Q: A phenylalanine of the target, nucleoside 2-deoxyribosyltransferase, sits ringed by side chains from a 64-residue minibinder. How do the two fit together?

Target: MKEIRGYLANQFGFSETGRHILDTLIKPRIEAMGIIINDPFLECGKILDFAYLSQLKSFDDVKSFWEKFSLKVTPINNELMHESDCELAILDGGPAVDDGVSSEIGYFAGIKRGPIFALSSDFRCGENIAVSINPQILGYILLSKGYLADGPNALEKWFVKIKDWRDAFAQGIA

Starting binder: SENERILKIFEKLKKQNTVFSFFKMLMLLYPYSLKPDALNEKTQKKLMEFFREQAESLYEKEKS

This is the structural model for those sequences.
């Protein structure tokens, strides 16, 4: 049986509440569908050299490290996306999509490997509910033949669309 | 003040002592590295102390 992989583009990993939601709700539901999650947070954590970092003396040293780290992380994340059959993008966290998530949506759309399933469940993203995602980001999602789950019951709609695609993909229809 | 605010944040991050809290320190330090005058020298040195101490603690965890 072929493995089905999804790249998890998100910013939840930076907060205690977000990590809890990922670990107890989102990841288990996705994995129960038979999708293996490619998680960029796990891979990027493996390349941190704490012995070296403990020796840094100045903000200039941190600046140099961050730039070098960024040059290492970007190819790693790109390879994870090339290995993935879909992208699972969580857009929650503010009035706009996180810069990293937006970048990953554009990259994945550009390599044309599969659909982007995006989740926007936060009703607090502005005063005008008609003001939504930037057209370039929405365009990438739609052009990938994916889906933007928003509005009422966004989370369940997101899971349903992912599951429907996964079932079709496993049968060779998607 | 900005100096006091960021010092309190780093104290909390150091206590969490995880790879994730260390990433948060990195993400917070990078913008200041582009605008160092936003923080006084005493604060800059203290933030680097917190950063190094957490990195050393995480290194020791890896060794054991």
């Amino acid at each position: 049986m072929k493995e089905i992989r999804g790249y998890l583009a998100n910013q939840f990993g930076f907060s205690e509440t977000g990590r809890h939601i990922l670990d107890t709700l989102i990841k288990p539901r996705i994995e129960a569908m038979g999708i293996i999650i490619n998680d960029p947070f796990l891979e990027c954590g493996k390349i941190l050299d704490f012995a070296y970092l403990s020796q840094l003396k100045s903000f200039d040293d941190v600046k140099s490290f961050w730039e070098k780290f960024s040059l290492k992380v970007t190819p790693i994340n790109n390879e994870l996306m090339h290995e993935s059959d879909c992208e699972l993008a969580i857009l929650d966290g503010g009035p706009a999509v996180d810069d990293g998530v937006s970048s990953e949506i554009g990259y994945f759309a550009g390599i044309k490997r599969g659909p982007i399933f995006a989740l926007s469940s936060d009703f607090r993203c502005g005063e005008n509910i008609a003001v939504s995602i930037n057209p370039q980001i929405l365009g990438y999602i739609l052009l990938s033949k994916g889906y933007l789950a928003d509005g009422p019951n966004a989370l369940e709609k997101w899971f349903v669309k992912i599951k429907d695609w996964r079932d079709a993909f496993a049968q060779g229809i998607a | 003040s900005e100096n006091e605010r960021i010092l309190k944040i780093f104290e909390k991050l150091k206590k969490q002592n995880t790879v994730f809290s260390f990433f948060k320190m990195l993400m917070l330090l990078y913008p200041y590295s582009l605008k160092p005058d936003a923080l006084n020298e005493k604060t800059q040195k203290k933030l680097m102390e917190f950063f190094r101490e957490q990195a050393e603690s995480l290194y020791e965890k890896e060794k054991s």

A: That is the target's Phe59, part of a largely helical, hydrophobic surface that includes Phe50, Leu53, Val62 and Trp66. The binder covers it with its second and third helices. All structures and binding effects here are computed, not measured. Each mutant alters the best binder so far, called the reference, and is compared with it.

Q: Is p.Phe23Met with p.Phe51Leu a favourable change?

A: Yes, it is predicted to be favourable, and becomes the reference. In helix 2, Met23 keeps target Leu48 but gives up target Cys44 and Phe69. In helix 3, Leu51 leaves target Leu53 and only grazes target Leu56 and Val62. Binder Phe20 gains target Phe14. Smaller hydrophobic groups may let the helices settle better, though the contacts don't clearly explain the gain.

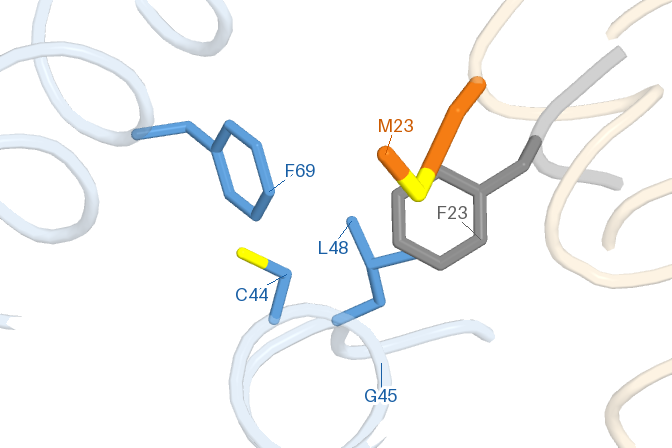
Here p.Phe23Met appears near target Cys44, Leu48 and Phe69, with the old side chain gray, the new orange and the target's residues blue. These views use one predicted model apiece and draw its polar contacts as dashes; the description keeps to bonds found in a majority of the models.

Q: Is the binder improved by p.Thr18Asp and p.Gln44Phe?

A: It appears not; predicted binding worsens greatly. Loop position 18 has no stable target contact either way. Phe44 meets target Phe59 as glutamine does, but binder Leu39 and Leu47 lose that ring, suggesting the newcomer crowds them out.

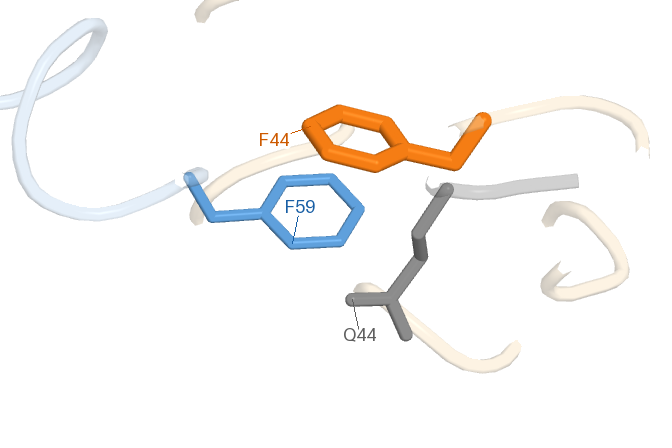
The mutation p.Gln44Phe is shown beside target Phe59.

Q: Will p.Phe20Gly, p.Leu28Thr and p.Ala38Leu let the binder engage more strongly?

A: Yes, more strongly in the prediction, so this mutant becomes the reference. In helix 2, Phe20 rests against target Gly13, Phe14 and Phe41, whereas glycine just brushes the first two. Binder Gln16 now reaches target Ser15 and hydrogen-bonds to the backbone of target Glu16, which binder Thr18 also contacts. Removing the ring plausibly allows a closer approach. Positions 28 and 38 stay off the interface, but may contribute.

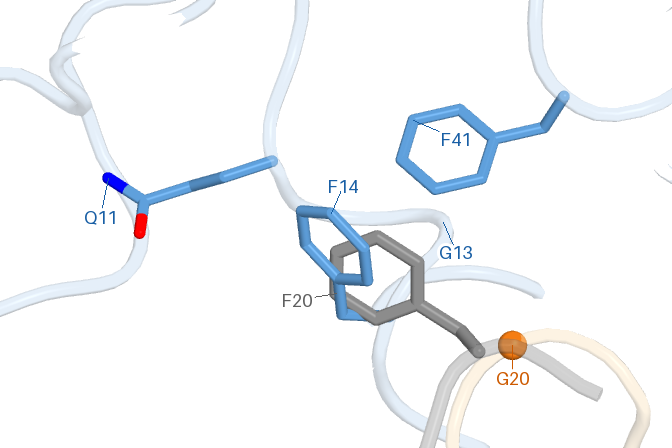
The mutation p.Phe20Gly is shown with target Gly13, Phe14 and Phe41.

Q: Do p.Leu26Val, p.Gln44Tyr and p.Ala55Val tighten or loosen the modelled complex?

A: They loosen it greatly in the model, which cannot place the binder reliably. In the reference, Leu26 meets target Phe65 and Trp66, Gln44 meets target Phe59, and Ala55 meets target Leu53 and Ser54. Valine generally suits helices poorly, but there are no dependable new contacts to interpret.

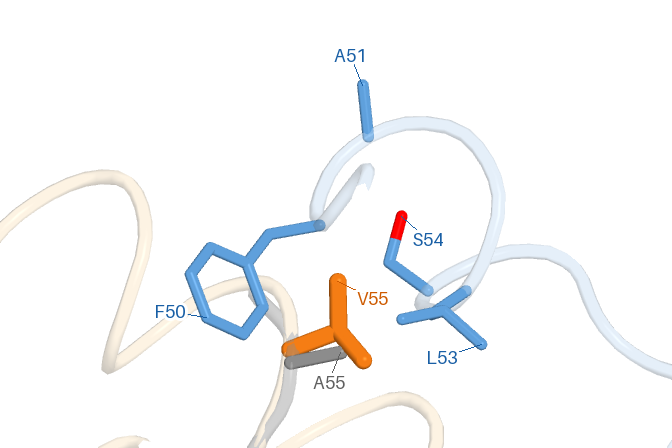
Overlaid on the reference pose, p.Ala55Val appears near target Phe50, Leu53 and Ser54.

Q: Is the mutant with p.Asn40Ser and p.Glu41Lys a stronger binder?

A: No, it is predicted to bind about as well, and the reference stays. Neither position, where a loop leads into helix 3, holds onto the target before or after, which may explain why even a charge reversal is tolerated.

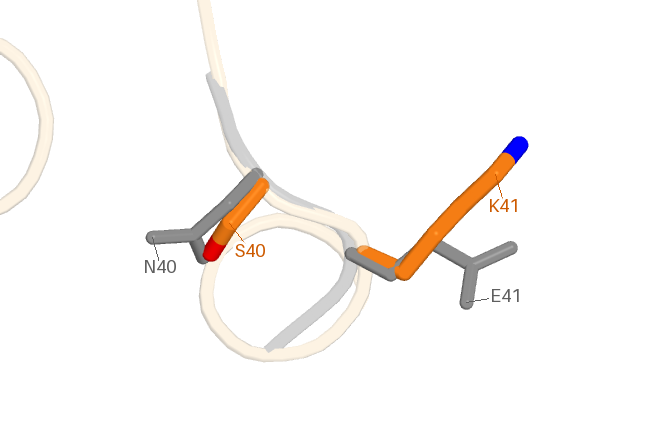
The mutations p.Asn40Ser and p.Glu41Lys have no target residue near enough to draw.

Q: Compared with the reference, do p.Met27Glu, p.Tyr30Phe and p.Arg52Lys improve binding?

A: No, predicted binding declines sharply. Glu27 puts a charge beside target Trp66 and loses target Phe14. Phe30 keeps its packing but lacks the hydroxyl that bonds to target Glu67. In helix 3, Lys52 preserves arginine's charge but not its hydrogen bond to the backbone of target Leu56. Any of these could matter.

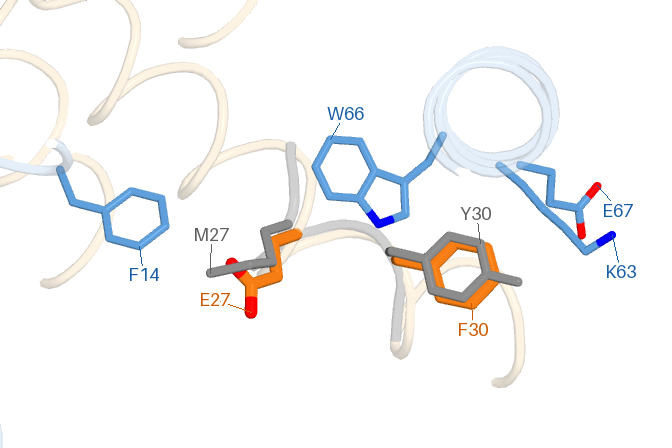
The mutations p.Tyr30Phe and p.Met27Glu appear with target Phe14, Trp66 and Glu67.

Q: Is p.Ala55Tyr with p.Leu58Tyr favourable?

A: No, it is computed to be highly unfavourable. Both helix 3 tyrosines contact target Phe50, and Tyr55 hydrogen-bonds to its backbone while leaving target Leu53. However, binder Val19 and Phe22 lose target Phe50, and binder Met23 loses its reference contact with target Phe14. The added bulk may push helix 2 away.

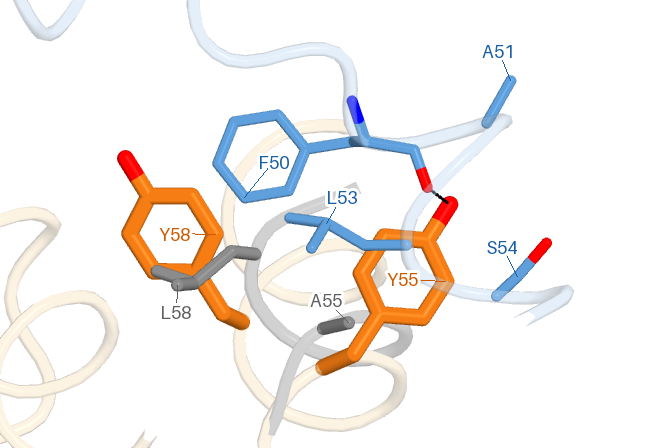
The mutations p.Ala55Tyr and p.Leu58Tyr appear with target Phe50, Leu53 and Ser54.

Q: Is the binder improved by p.Ser33Thr and p.Ala55Lys?

A: It appears not; predicted binding worsens. Thr33 adds target Val62 to its partners, and Lys55 retains target Leu53 and Ser54. Yet binder Val19, Phe22 and Met23 lose the same contacts as in the previous mutant, suggesting limited room at position 55.

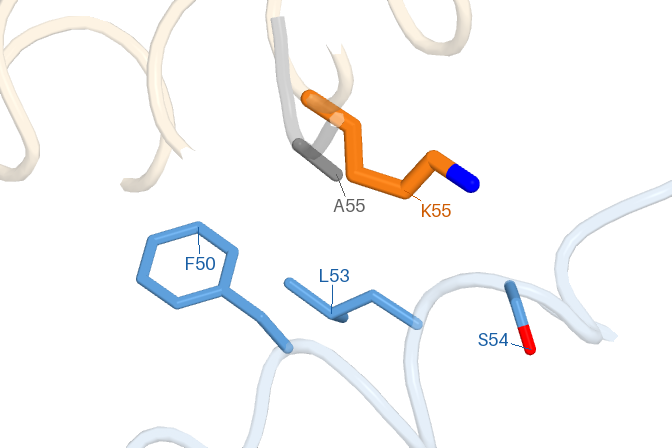
The mutation p.Ala55Lys is drawn with target Phe50, Leu53 and Ser54.

Q: Will p.Gln44Tyr, p.Arg52Tyr and p.Glu56Leu make it engage more strongly?

A: No, far less strongly by prediction, and no trustworthy arrangement emerges. These helix 3 mutations replace the glutamine on target Phe59, the arginine bonded to target Leu56, and a glutamate skimming target Ser54. Losing that bond may hurt, but the cause remains uncertain.

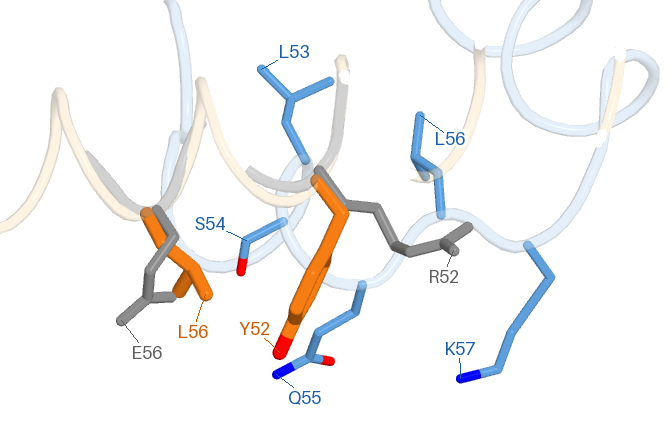
Overlaid on the reference pose, p.Arg52Tyr and p.Glu56Leu appear near target Ser54, Gln55 and Leu56.

Q: Do p.Leu29Met, p.Ala55Tyr and p.Glu62Lys tighten or loosen the complex?

A: They loosen the modelled complex greatly. Each keeps its partners: Met29 has target Phe59 and Val62, Tyr55 target Leu53 and Ser54, and Lys62 target Phe50. But binder Val19 and Phe22 again lose target Phe50, while binder Met23 trades target Phe14 for Cys44. Bulk at position 55 is again a suspect.

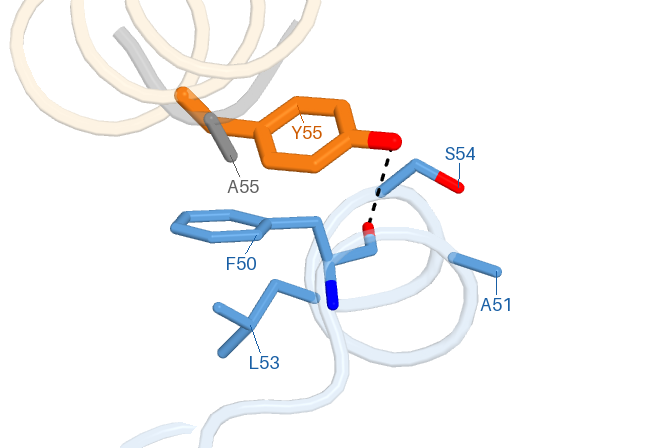
The mutation p.Ala55Tyr is drawn beside target Phe50, Leu53 and Ser54.

Q: Do p.Gly20Leu, p.Met48Tyr and p.Arg52Thr make a stronger binder?

A: No, it is expected to be much weaker. Tyr48 gains a hydrogen bond to the backbone of target Ser58 but loses target Phe59 and Val62. The short Thr52 drops the bond to target Leu56. Leu20 reaches target Arg19 and Phe41, while binder Gln16 and Ser21 lose their bonds to the target backbone, as though propped away.

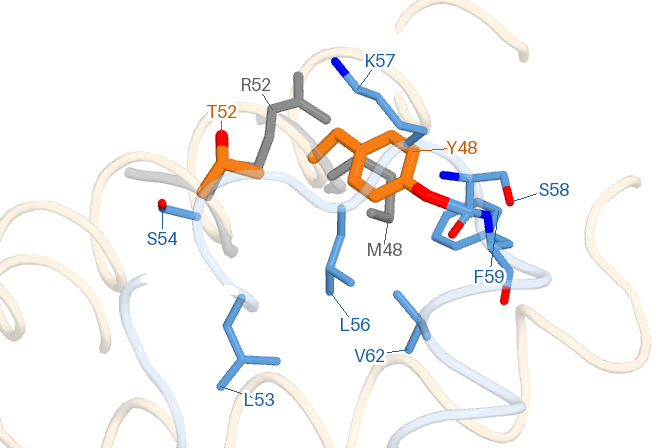
The mutations p.Met48Tyr and p.Arg52Thr appear with target Leu56, Ser58, Phe59 and Val62.

Q: Against the reference, does binding improve with p.Gln16Ala, p.Gly20Leu and p.Ala55Val?

A: No, computed binding falls steeply. In helix 1, Ala16 loses target Ser15 and Glu16, hydrogen bond included. Leu20 again reaches target Arg19 and Phe41, and binder Ser21 loses its backbone bond with target Phe14. Val55 gains target Phe50 while binder Phe22 loses it, so the new contacts seem to displace existing ones.

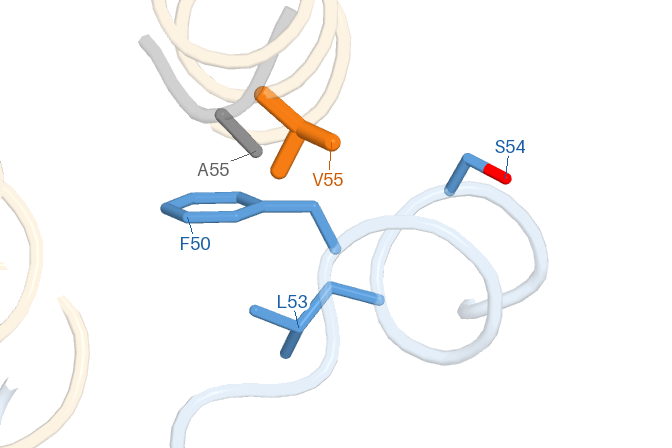
The mutation p.Ala55Val is shown with target Phe50, Leu53 and Ser54.

Q: Are p.Thr18Ser and p.Ala55Met favourable together?

A: No, the prediction is unfavourable. Threonine rests on target Glu16, whereas Ser18 only skims that stretch. Met55 keeps alanine's partners, but binder Phe22, Met23 and Leu47 lose target Phe50, Phe14 and Phe59, respectively. Even a flexible side chain may be too large here.

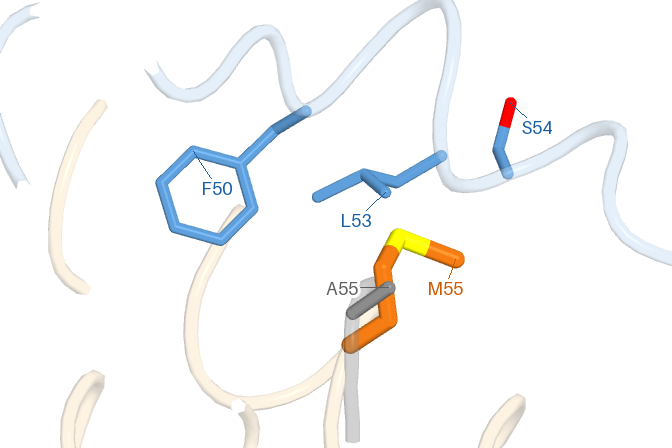
The mutation p.Ala55Met appears beside target Phe50, Leu53 and Ser54.

Q: Is the binder improved by p.Tyr32Met and p.Leu39Phe?

A: It appears not; modelled binding is far worse. Met32 still touches target Phe59, but loop residue 39 no longer does, and binder Gln16 loses target Ser15. The pocket around that target ring seems to need shape as well as hydrophobicity.

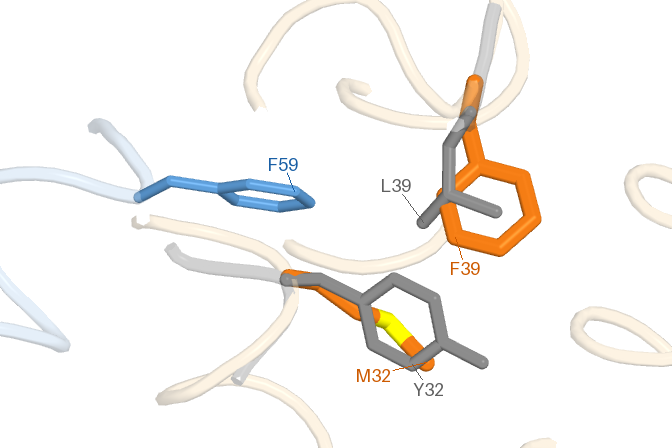
The mutations p.Tyr32Met and p.Leu39Phe are drawn with target Phe59.

Q: Will p.Leu29Val, p.Leu47Phe and p.Leu51Ile strengthen engagement?

A: No, predicted engagement is much weaker. Val29 and Phe47 both keep target Phe59, Ile51 settles against target Val62, and binder Met23 loses target Phe14. These modest shifts don't explain so large a drop.

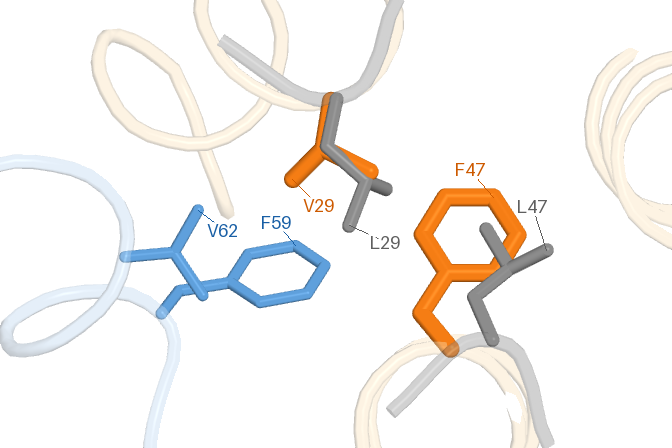
The mutations p.Leu29Val and p.Leu47Phe appear with target Phe59 and Val62.

Q: Do p.Met23Glu, p.Tyr30Phe and p.Tyr59Leu tighten or loosen the complex?

A: They greatly loosen the modelled complex. In the reference, Met23 lies among target Phe14, Phe41, Leu48 and Phe69. Glutamate keeps only the first and third, and its charge probably suits this oily patch poorly. Phe30 again loses the bond to target Glu67, while binder Leu59 retains target Phe50 and Ala51.

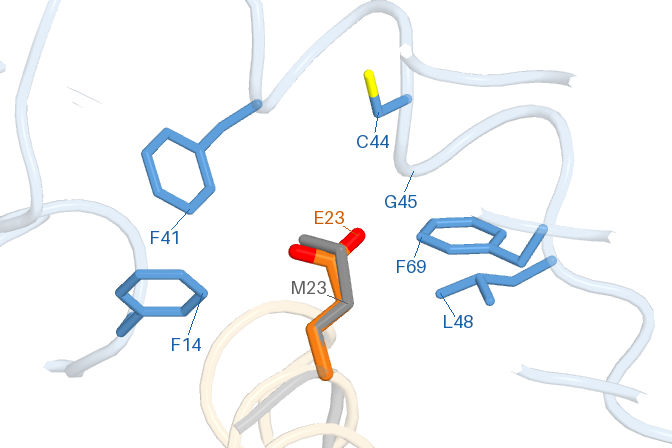
The mutation p.Met23Glu is shown among target Phe14, Phe41, Leu48 and Phe69.

Q: Which design is best overall?

A: The one carrying p.Phe20Gly, p.Phe23Met, p.Leu28Thr, p.Ala38Leu and p.Phe51Leu. It is predicted to bind far better than the start, with a confidently modelled interface.

Final binder: SENERILKIFEKLKKQNTVGSFMKMLMTLYPYSLKPDLLNEKTQKKLMEFLREQAESLYEKEKS

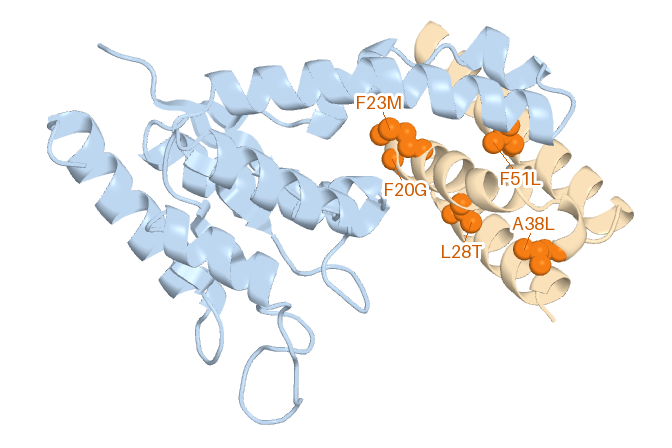
The whole final complex shows the target in pale blue, the binder in pale orange, and side chains that differ from the start as orange spheres.

Q: What does this target want from a binder?

A: The mutations come in groups, so lessons about single positions are inferences. The predictions favour closely fitted, mostly hydrophobic packing. Binder Leu29, Tyr32, Leu39, Gln44, Leu47 and Met48 surround target Phe59. Binder Val19, Phe22, Leu58 and Tyr59 cover target Phe50, and binder Met23, Leu26 and Met27 meet the aromatic patch around target Phe14 and Trp66.

They also favour keeping the hydrogen bonds from the binder's Gln16 amide, Ser21 backbone, Tyr30 hydroxyl and long Arg52, and leaving room with glycine at 20 and alanine at 55. They disfavour bulk at those two positions, glutamate at 23 or 27, and extra aromatic rings around target Phe59. A new contact, even a hydrogen bond, is no sign of a better design when established contacts give way.